The target is a bacterial DUF6036 domain-containing protein.

Target sequence: MLAKDFSDMLCALNDAGVDYLVVGAFALAAHGNVRATGDIDIWVRPTPDNAQKVWNALEIFGAPRRGMSVEDFCNLDIVFQIGVAPFRIDLLTAIDGVEFPDAWQNRLETSFGEIDLAVIGRRELLVNKKASGRPKDLVDAAWLESQNG

Starting minibinder sequence: MSFEEIKKELEEIKDKIYEYFEVTIEPVGKGSGGKKKKRVKFVFSSEKRKLYAALNKVAKKFEKDPEASRKEALKFIKEAKKKLQ

A model of the two together, with the target as the first chain:
Amino acid sequence: MLAKDFSDMLCALNDAGVDYLVVGAFALAAHGNVRATGDIDIWVRPTPDNAQKVWNALEIFGAPRRGMSVEDFCNLDIVFQIGVAPFRIDLLTAIDGVEFPDAWQNRLETSFGEIDLAVIGRRELLVNKKASGRPKDLVDAAWLESQNG
Amino acid sequence: MSFEEIKKELEEIKDKIYEYFEVTIEPVGKGSGGKKKKRVKFVFSSEKRKLYAALNKVAKKFEKDPEASRKEALKFIKEAKKKLQ
Repeated sequence: MLAKDFSDMLCALNDAGVDYLVVGAFALAAHGNVRATGDIDIWVRPTPDNAQKVWNALEIFGAPRRGMSVEDFCNLDIVFQIGVAPFRIDLLTAIDGVEFPDAWQNRLETSFGEIDLAVIGRRELLVNKKASGRPKDLVDAAWLESQNG
Repeated sequence: MSFEEIKKELEEIKDKIYEYFEVTIEPVGKGSGGKKKKRVKFVFSSEKRKLYAALNKVAKKFEKDPEASRKEALKFIKEAKKKLQ
């Protein structure tokens, strides 16, 4: 069961036609490693056309946009944290070790409840975890390597 | 209430909602091309975010067809003012 802010964001992204991939802990959960988490990490395709769709999704969701521009969602040097504790949403334009077009081709399309979503594929998630290289990421990488299929 | 008065009320509500969010910027490491990577934080309550979403929807409808959406806009204005008191 997704927190209301998470489901509302995913619905807004879907409604606006955004190309995105869920990564991080919720991606691990989608691949069978269910863990408690306080945030959702969403990686958006960093292109001008997709940035406009992200911009539109933020309006649908109700995130303030003052002080930002559409081009910020093509900027690989910015991470966006949206929401209030305990439920945070990270929008990312880049992740370690993987390029969006390559990950898009191998995505997992699934659902949490009634919400359709796209998730980074298992192979690309493993590459990402190894590239990030923090102790917790290497634990996740080992888990991904140990799973059948 | 005239179309211009409704537009003004919607903008005033938008400004009031904005008082409930904050933006901070912090570094989180190196970005691409040697530039510093940063995190832009938008912090607001779920209640205020949902109110802002409803405002955006009503304002868009009112801009597109003011006559057809007049009743909805007036109802929203009344309800939003109660929530922002």

Every structure and outcome here is a model's prediction, and none comes from an experiment.

## Round 1: Positions 21 and 32

We begin with Phe21Leu and Ser32Tyr, which give a poorer predicted binder than the starting design. In a binder loop, leucine still rests against the target's Pro64, though it may cover that ring less well than phenylalanine. In the first strand, tyrosine loses serine's faint contact with target Asp77. Salt bridges to the target's Arg66 and Asp90 also disappear, and the start remains our running best.

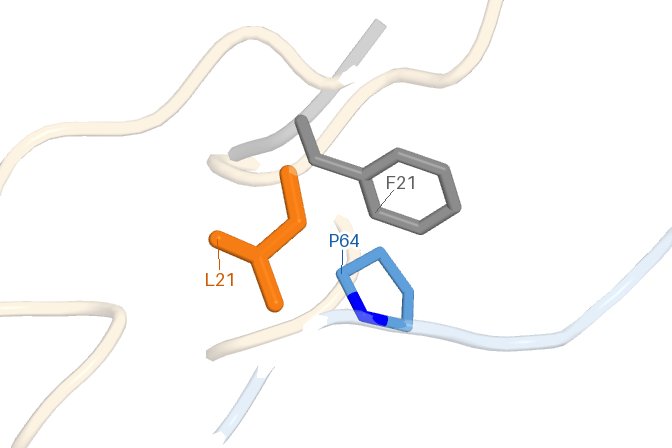
Phe21Leu beside target Pro64, with the old side chain gray, the new one orange and the target blue. Dashes in these pictures mark polar contacts in a single prediction; the discussion ignores those that don't recur across predictions.

## Round 2: Positions 35 and 39

With Lys35Arg and Arg39Pro, both in the binder's second strand, the design is predicted to bind far more weakly. Position 35 now only grazes target Asp77, and position 39 loses its salt bridge to target Asp90. This strand pairs with a target strand through backbone hydrogen bonds, so proline, with its restricted backbone, plausibly strains the pairing.

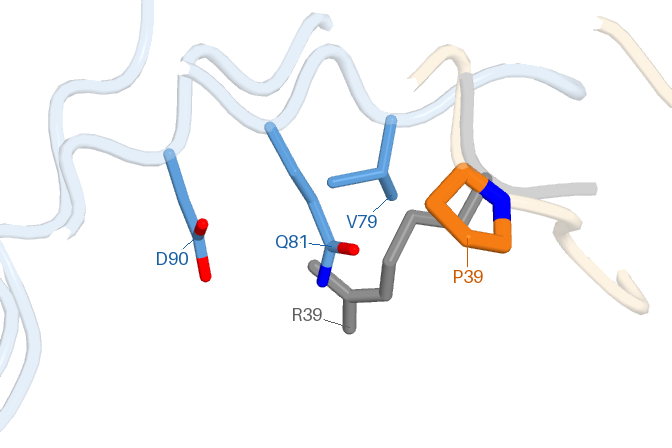
Arg39Pro with target Val79, Gln81 and Asp90.

## Round 3: Positions 18 and 49

Next, Tyr18Asn and Arg49Lys make the design far less likely to bind, by the model. Consider what they replace. Tyr18, in the binder's first helix, lies against target Pro64 and Arg66. Arg49, in its second helix, forms salt bridges with target Asp5 and Asp8 and a hydrogen bond to the Phe61 backbone. Lysine keeps the charge but may lack the geometry for that network. The variant cannot be placed reliably, so we cannot check.

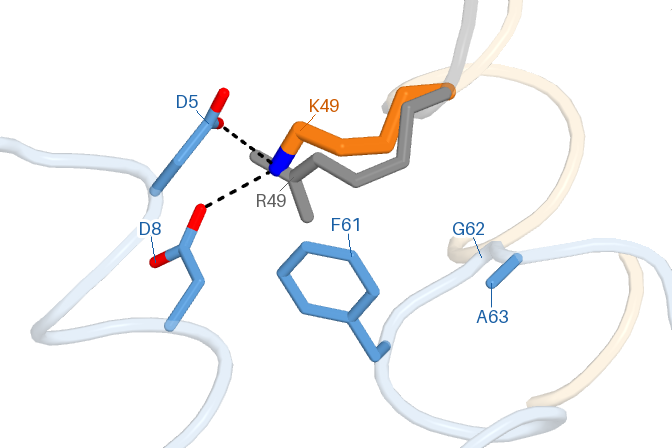
Arg49Lys near target Asp5, Asp8 and Phe61.

## Round 4: Positions 15 and 49

Asp15Lys with Arg49Asn is expected to hurt badly. The binder's Asp15, in the first helix, pairs with target Arg66, where lysine would bring a like charge. At position 49, asparagine is neutral and probably too short to replace arginine beside the target's aspartates. Again the model finds no dependable arrangement.

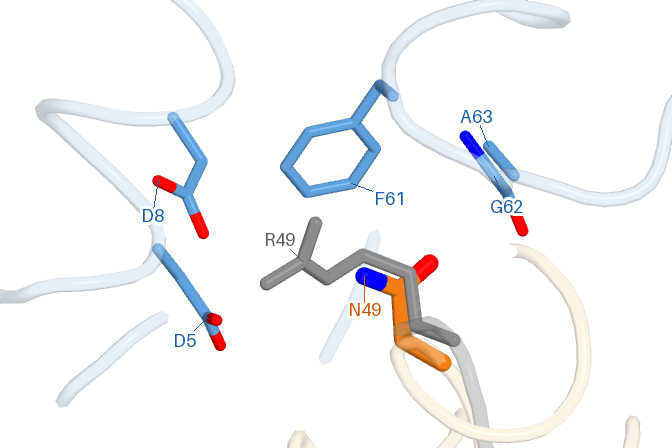
Arg49Asn near target Asp5, Asp8 and Phe61.

## Round 5: Positions 40 and 49

Val40Gln and Arg49Thr produce a far poorer predicted binder, with no trustworthy placement. The binder's Val40 sits in the paired strand against target Ile78, a greasy setting that polar glutamine should suit badly. Threonine, meanwhile, cannot make arginine's salt bridges. Either substitution could be responsible.

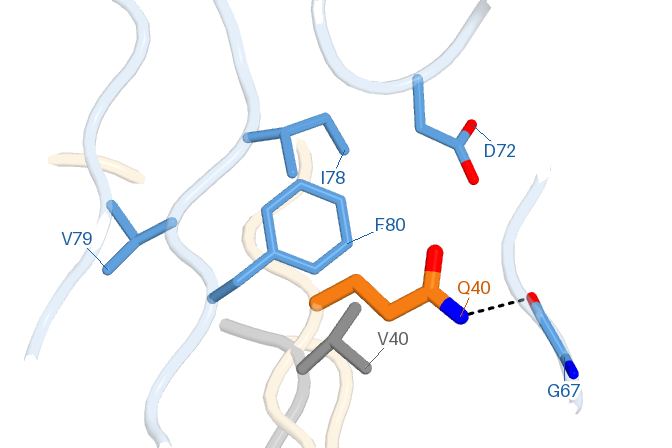
Val40Gln with target Ile78, Val79 and Phe80.

## Round 6: Positions 18 and 52

Now Tyr18Asn comes with Tyr52Leu, and predicted binding is essentially unchanged. The binder's Asn18 trades tyrosine's packing for a backbone hydrogen bond with target Arg66. Its Leu52, in the second helix, keeps target Gly62 but releases Ala63. Neither ring seems essential, which points toward Arg49Lys as the trouble in round 3. We stay with the starting design.

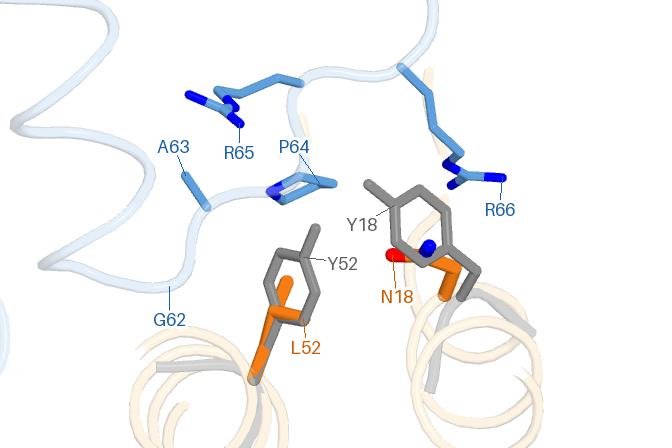
Tyr52Leu and Tyr18Asn along the target loop from Gly62 to Arg66.

## Round 7: Positions 43 and 52

The pair Val43Leu and Tyr52Ile is expected to hurt. Position 43, in the second strand, only skims target Gly83 and Val84 with either side chain. Isoleucine at 52 keeps target Gly62 and loses Ala63, just as leucine does, so these contacts do not explain the difference. Perhaps its branching near the backbone suits the helix less.

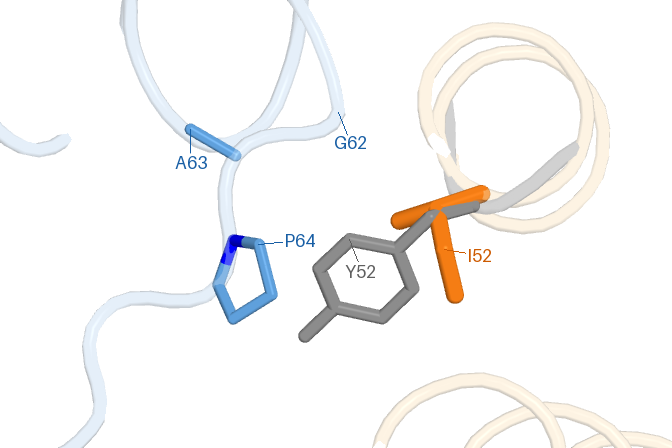
Tyr52Ile beside target Gly62, Ala63 and Pro64.

## Round 8: Positions 49 and 56

After Arg49Glu and Asn56Phe, the design is predicted to bind far more weakly, and its position on the target is uncertain. Glutamate would face target Asp5 and Asp8 with their own charge. Farther along the helix, phenylalanine cannot make asparagine's hydrogen bond to the backbone of target Glu59. Each replacement of the binder's Arg49 has fared very badly, though always alongside another substitution.

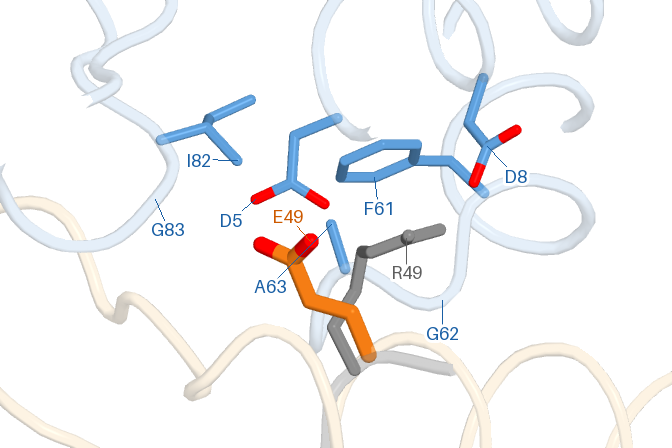
Arg49Glu, laid onto the earlier design's pose, near target Asp5, Asp8 and Phe61.

## Round 9: Positions 15 and 35

Asp15Tyr and Lys35Asn leave the design about as likely to bind, by the model. Tyrosine gives up the salt bridge to target Arg66 and finds no lasting partner, while asparagine only brushes target Asp77. Both original contacts therefore look dispensable, but neither substitution is kept.

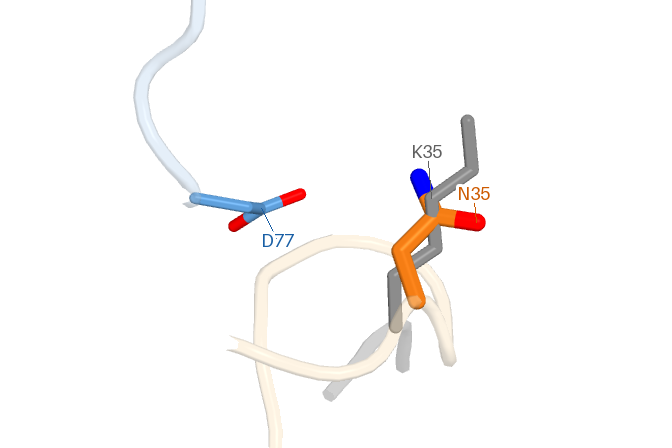
Lys35Asn beside target Asp77.

## Round 10: Positions 35 and 39

Lys35Tyr together with Arg39Tyr makes a poorer predicted binder. Position 35 loosens its contact with target Asp77. The ring at 39 lies across target Val79 and Gln81, but cannot form arginine's salt bridge to Asp90. The added packing apparently fails to make up for what the pair removes.

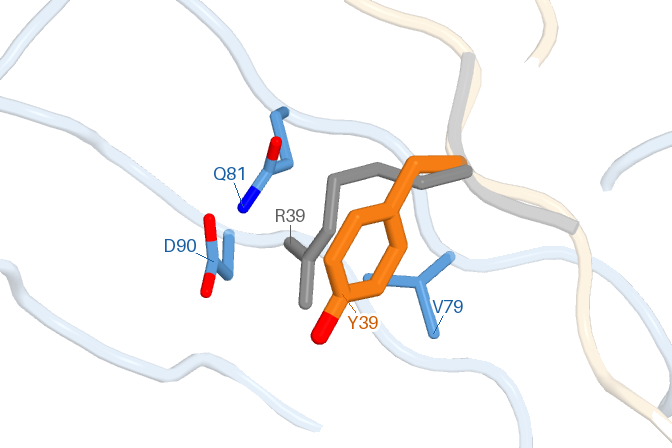
Arg39Tyr with target Val79, Gln81 and Asp90.

## Round 11: Positions 45 and 52

Ser45Val with Tyr52Leu is expected to make little difference. Position 45, in a binder loop, has no persistent target contact before or after. Leucine at 52 again touches target Gly62 without Ala63, reinforcing the idea that it can stand in for tyrosine. The running best stays put.

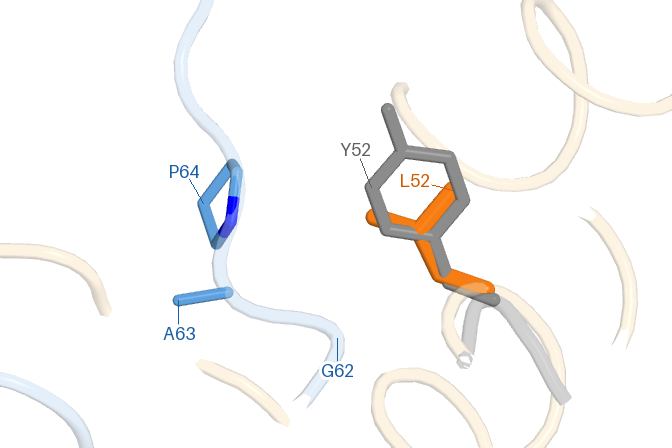
Tyr52Leu beside target Gly62, Ala63 and Pro64.

## Round 12: Positions 18 and 21

Combine Tyr18Asn with Phe21Tyr, and the design is predicted to bind more weakly. The binder's Tyr21 stays on target Pro64 and adds a hydrogen bond to the Gly62 backbone. But its Asn18 hardly reaches target Arg66, and the salt bridge to that arginine goes. Since round 6 tolerates both Tyr18Asn and that lost bridge, we might suspect the new hydroxyl, though nothing isolates it.

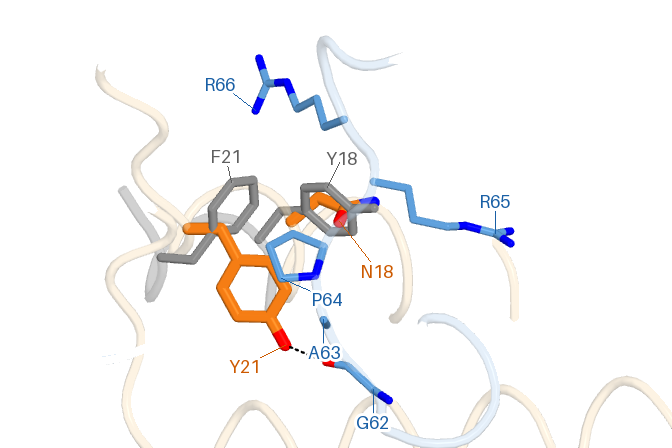
Phe21Tyr and Tyr18Asn with target Gly62, Pro64 and Arg66.

## Round 13: Positions 42 and 46

Phe42Ile and Ser46Arg give a better predicted binder. In the second strand, isoleucine preserves the backbone hydrogen bonds to target Gln81 and Gly83, while its side chain meets Pro64 instead of Met68. Branching near the backbone generally suits a strand.

In the second helix, arginine turns serine's hydrogen bond with target Asp5 into a salt bridge and lies along target Lys4. That may reinforce the hold on this acidic patch, even though the binder's Lys50 now sits near the like-charged Lys4. We cannot divide the credit, and both substitutions enter the running best.

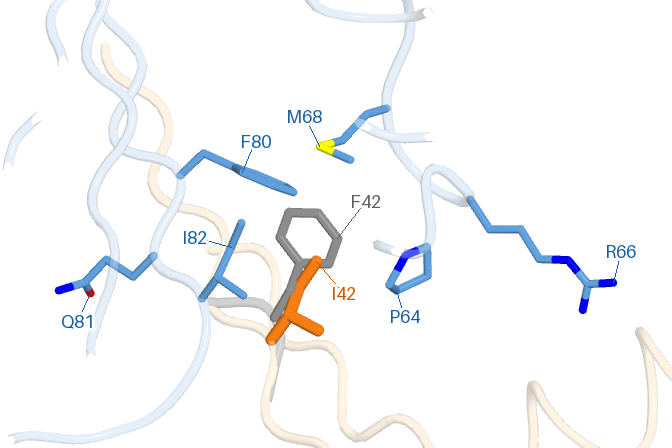
Phe42Ile among target Pro64, Met68, Gln81 and Ile82.

## Round 14: Positions 21 and 50

On this new background, Phe21Tyr and Lys50Gly are expected to hurt. Tyrosine again bonds to the backbone of target Gly62, and glycine removes the positive charge near target Lys4. Both sound attractive, but glycine tends to destabilize helices, and the binder's Tyr18 loses a hydrogen bond to the backbone of target Arg65. Those costs may dominate, or the hydroxyl may itself be unhelpful. Neither substitution stays.

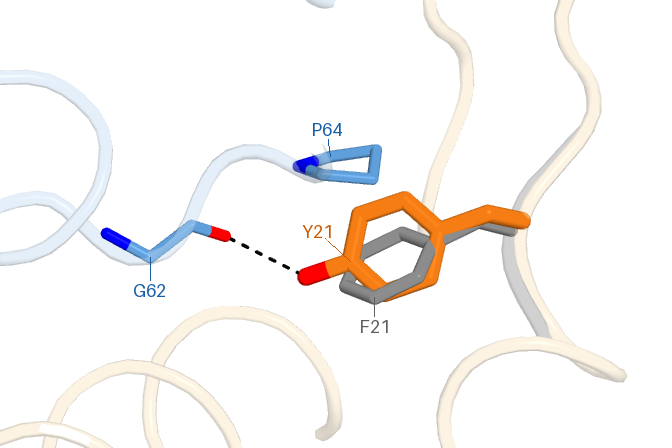
Phe21Tyr beside target Gly62 and Pro64.

## Round 15: Positions 18 and 40

With Tyr18Leu and Val40Ile, the design is predicted to bind more tightly. Leucine still leans on target Arg66, but gives up Pro64 and the hydrogen bonds to that loop's backbone. Where valine touches target Phe80, isoleucine also reaches Met68 and Ile78, with the strand pairing intact. Its extra carbon plausibly fills this hydrophobic patch better, although leucine may contribute too. We carry both forward.

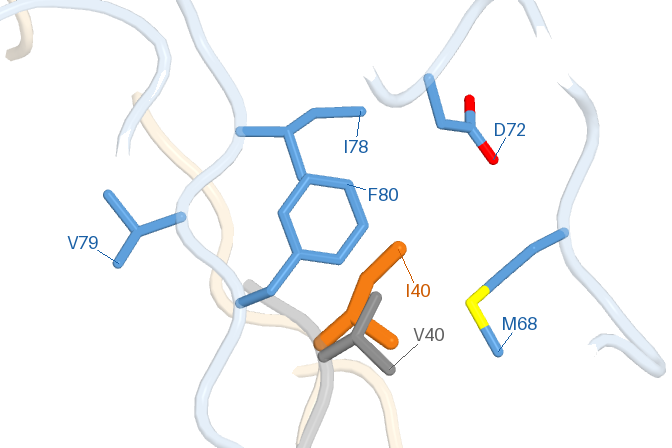
Val40Ile against target Met68, Ile78 and Phe80.

## Round 16: Positions 39 and 42

Arg39Gln and Ile42Tyr leave the design far less likely to bind than the running best, by the model. The contacts offer little explanation. Glutamine keeps the hydrogen bond to target Gln81, while tyrosine keeps target Pro64, Met68 and Ile82 and even bonds to the Arg66 backbone. The bulky polar ring or the lost positive charge might be costly.

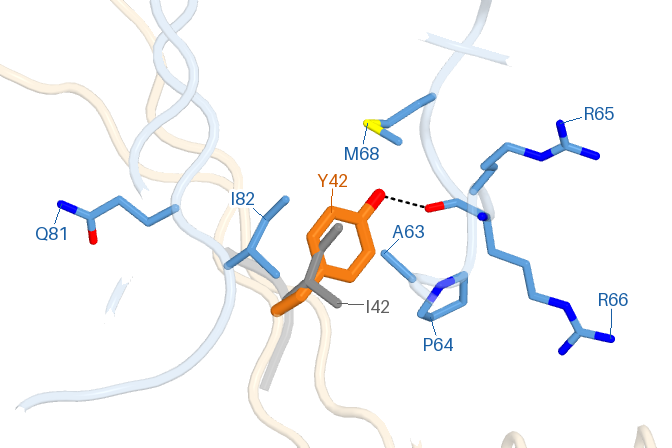
Ile42Tyr among target Pro64, Arg66, Met68 and Ile82.

## Round 17: Positions 23 and 24

Val23Ile and Thr24Lys, in the binder's first strand, leave predicted binding about level. Isoleucine settles against target Pro64, Arg66 and Met68, which valine only grazes, and position 24 has no stable partner either way. Closer packing brings no evident gain here, so the running best stands.

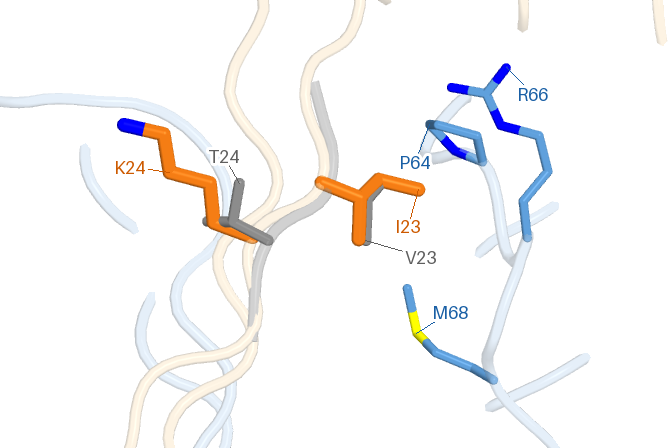
Val23Ile and Thr24Lys with target Pro64, Arg66 and Met68.

## What the predictions favor

The overall best is the design from round 15, carrying Tyr18Leu, Val40Ile, Phe42Ile and Ser46Arg. It is a far better predicted binder than the start, and the model is confident in its interface.

Final sequence: MSFEEIKKELEEIKDKILEYFEVTIEPVGKGSGGKKKKRIKIVFSREKRKLYAALNKVAKKFEKDPEASRKEALKFIKEAKKKLQ

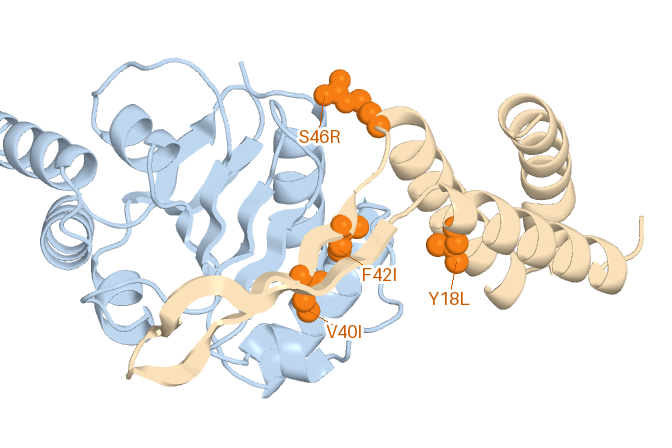
The final complex, with the target pale blue, the binder pale orange and the substituted side chains as orange spheres.

So what does this target want? First, the predictions favor a binder strand whose positions 38, 40 and 42 pair with the target backbone from Asp77 to Gly83. Isoleucine is the favored side chain among those tried at 40 and 42, facing the target's hydrophobic Pro64, Met68, Ile78, Phe80 and Ile82. Second, they favor arginines on the binder's helix, at 49 for target Asp5 and Asp8, and at 46 for Asp5.

Around that core, the best design keeps its Phe21 on target Pro64, its Phe44 on target Phe61 and Ile82, its Arg39 on target Gln81, and its Asn56 bonded to the backbone of target Glu59. Binder positions 15, 18 and 52 appear more forgiving.

With the caution that every substitution comes paired with another, the predictions argue against replacing the binder's Arg49, Arg39 or Phe21, against polar groups at 40 and 42, and against proline in the paired strand or glycine in the helix. And an added hydrogen bond or closer packing does not, on its own, promise a better predicted binder.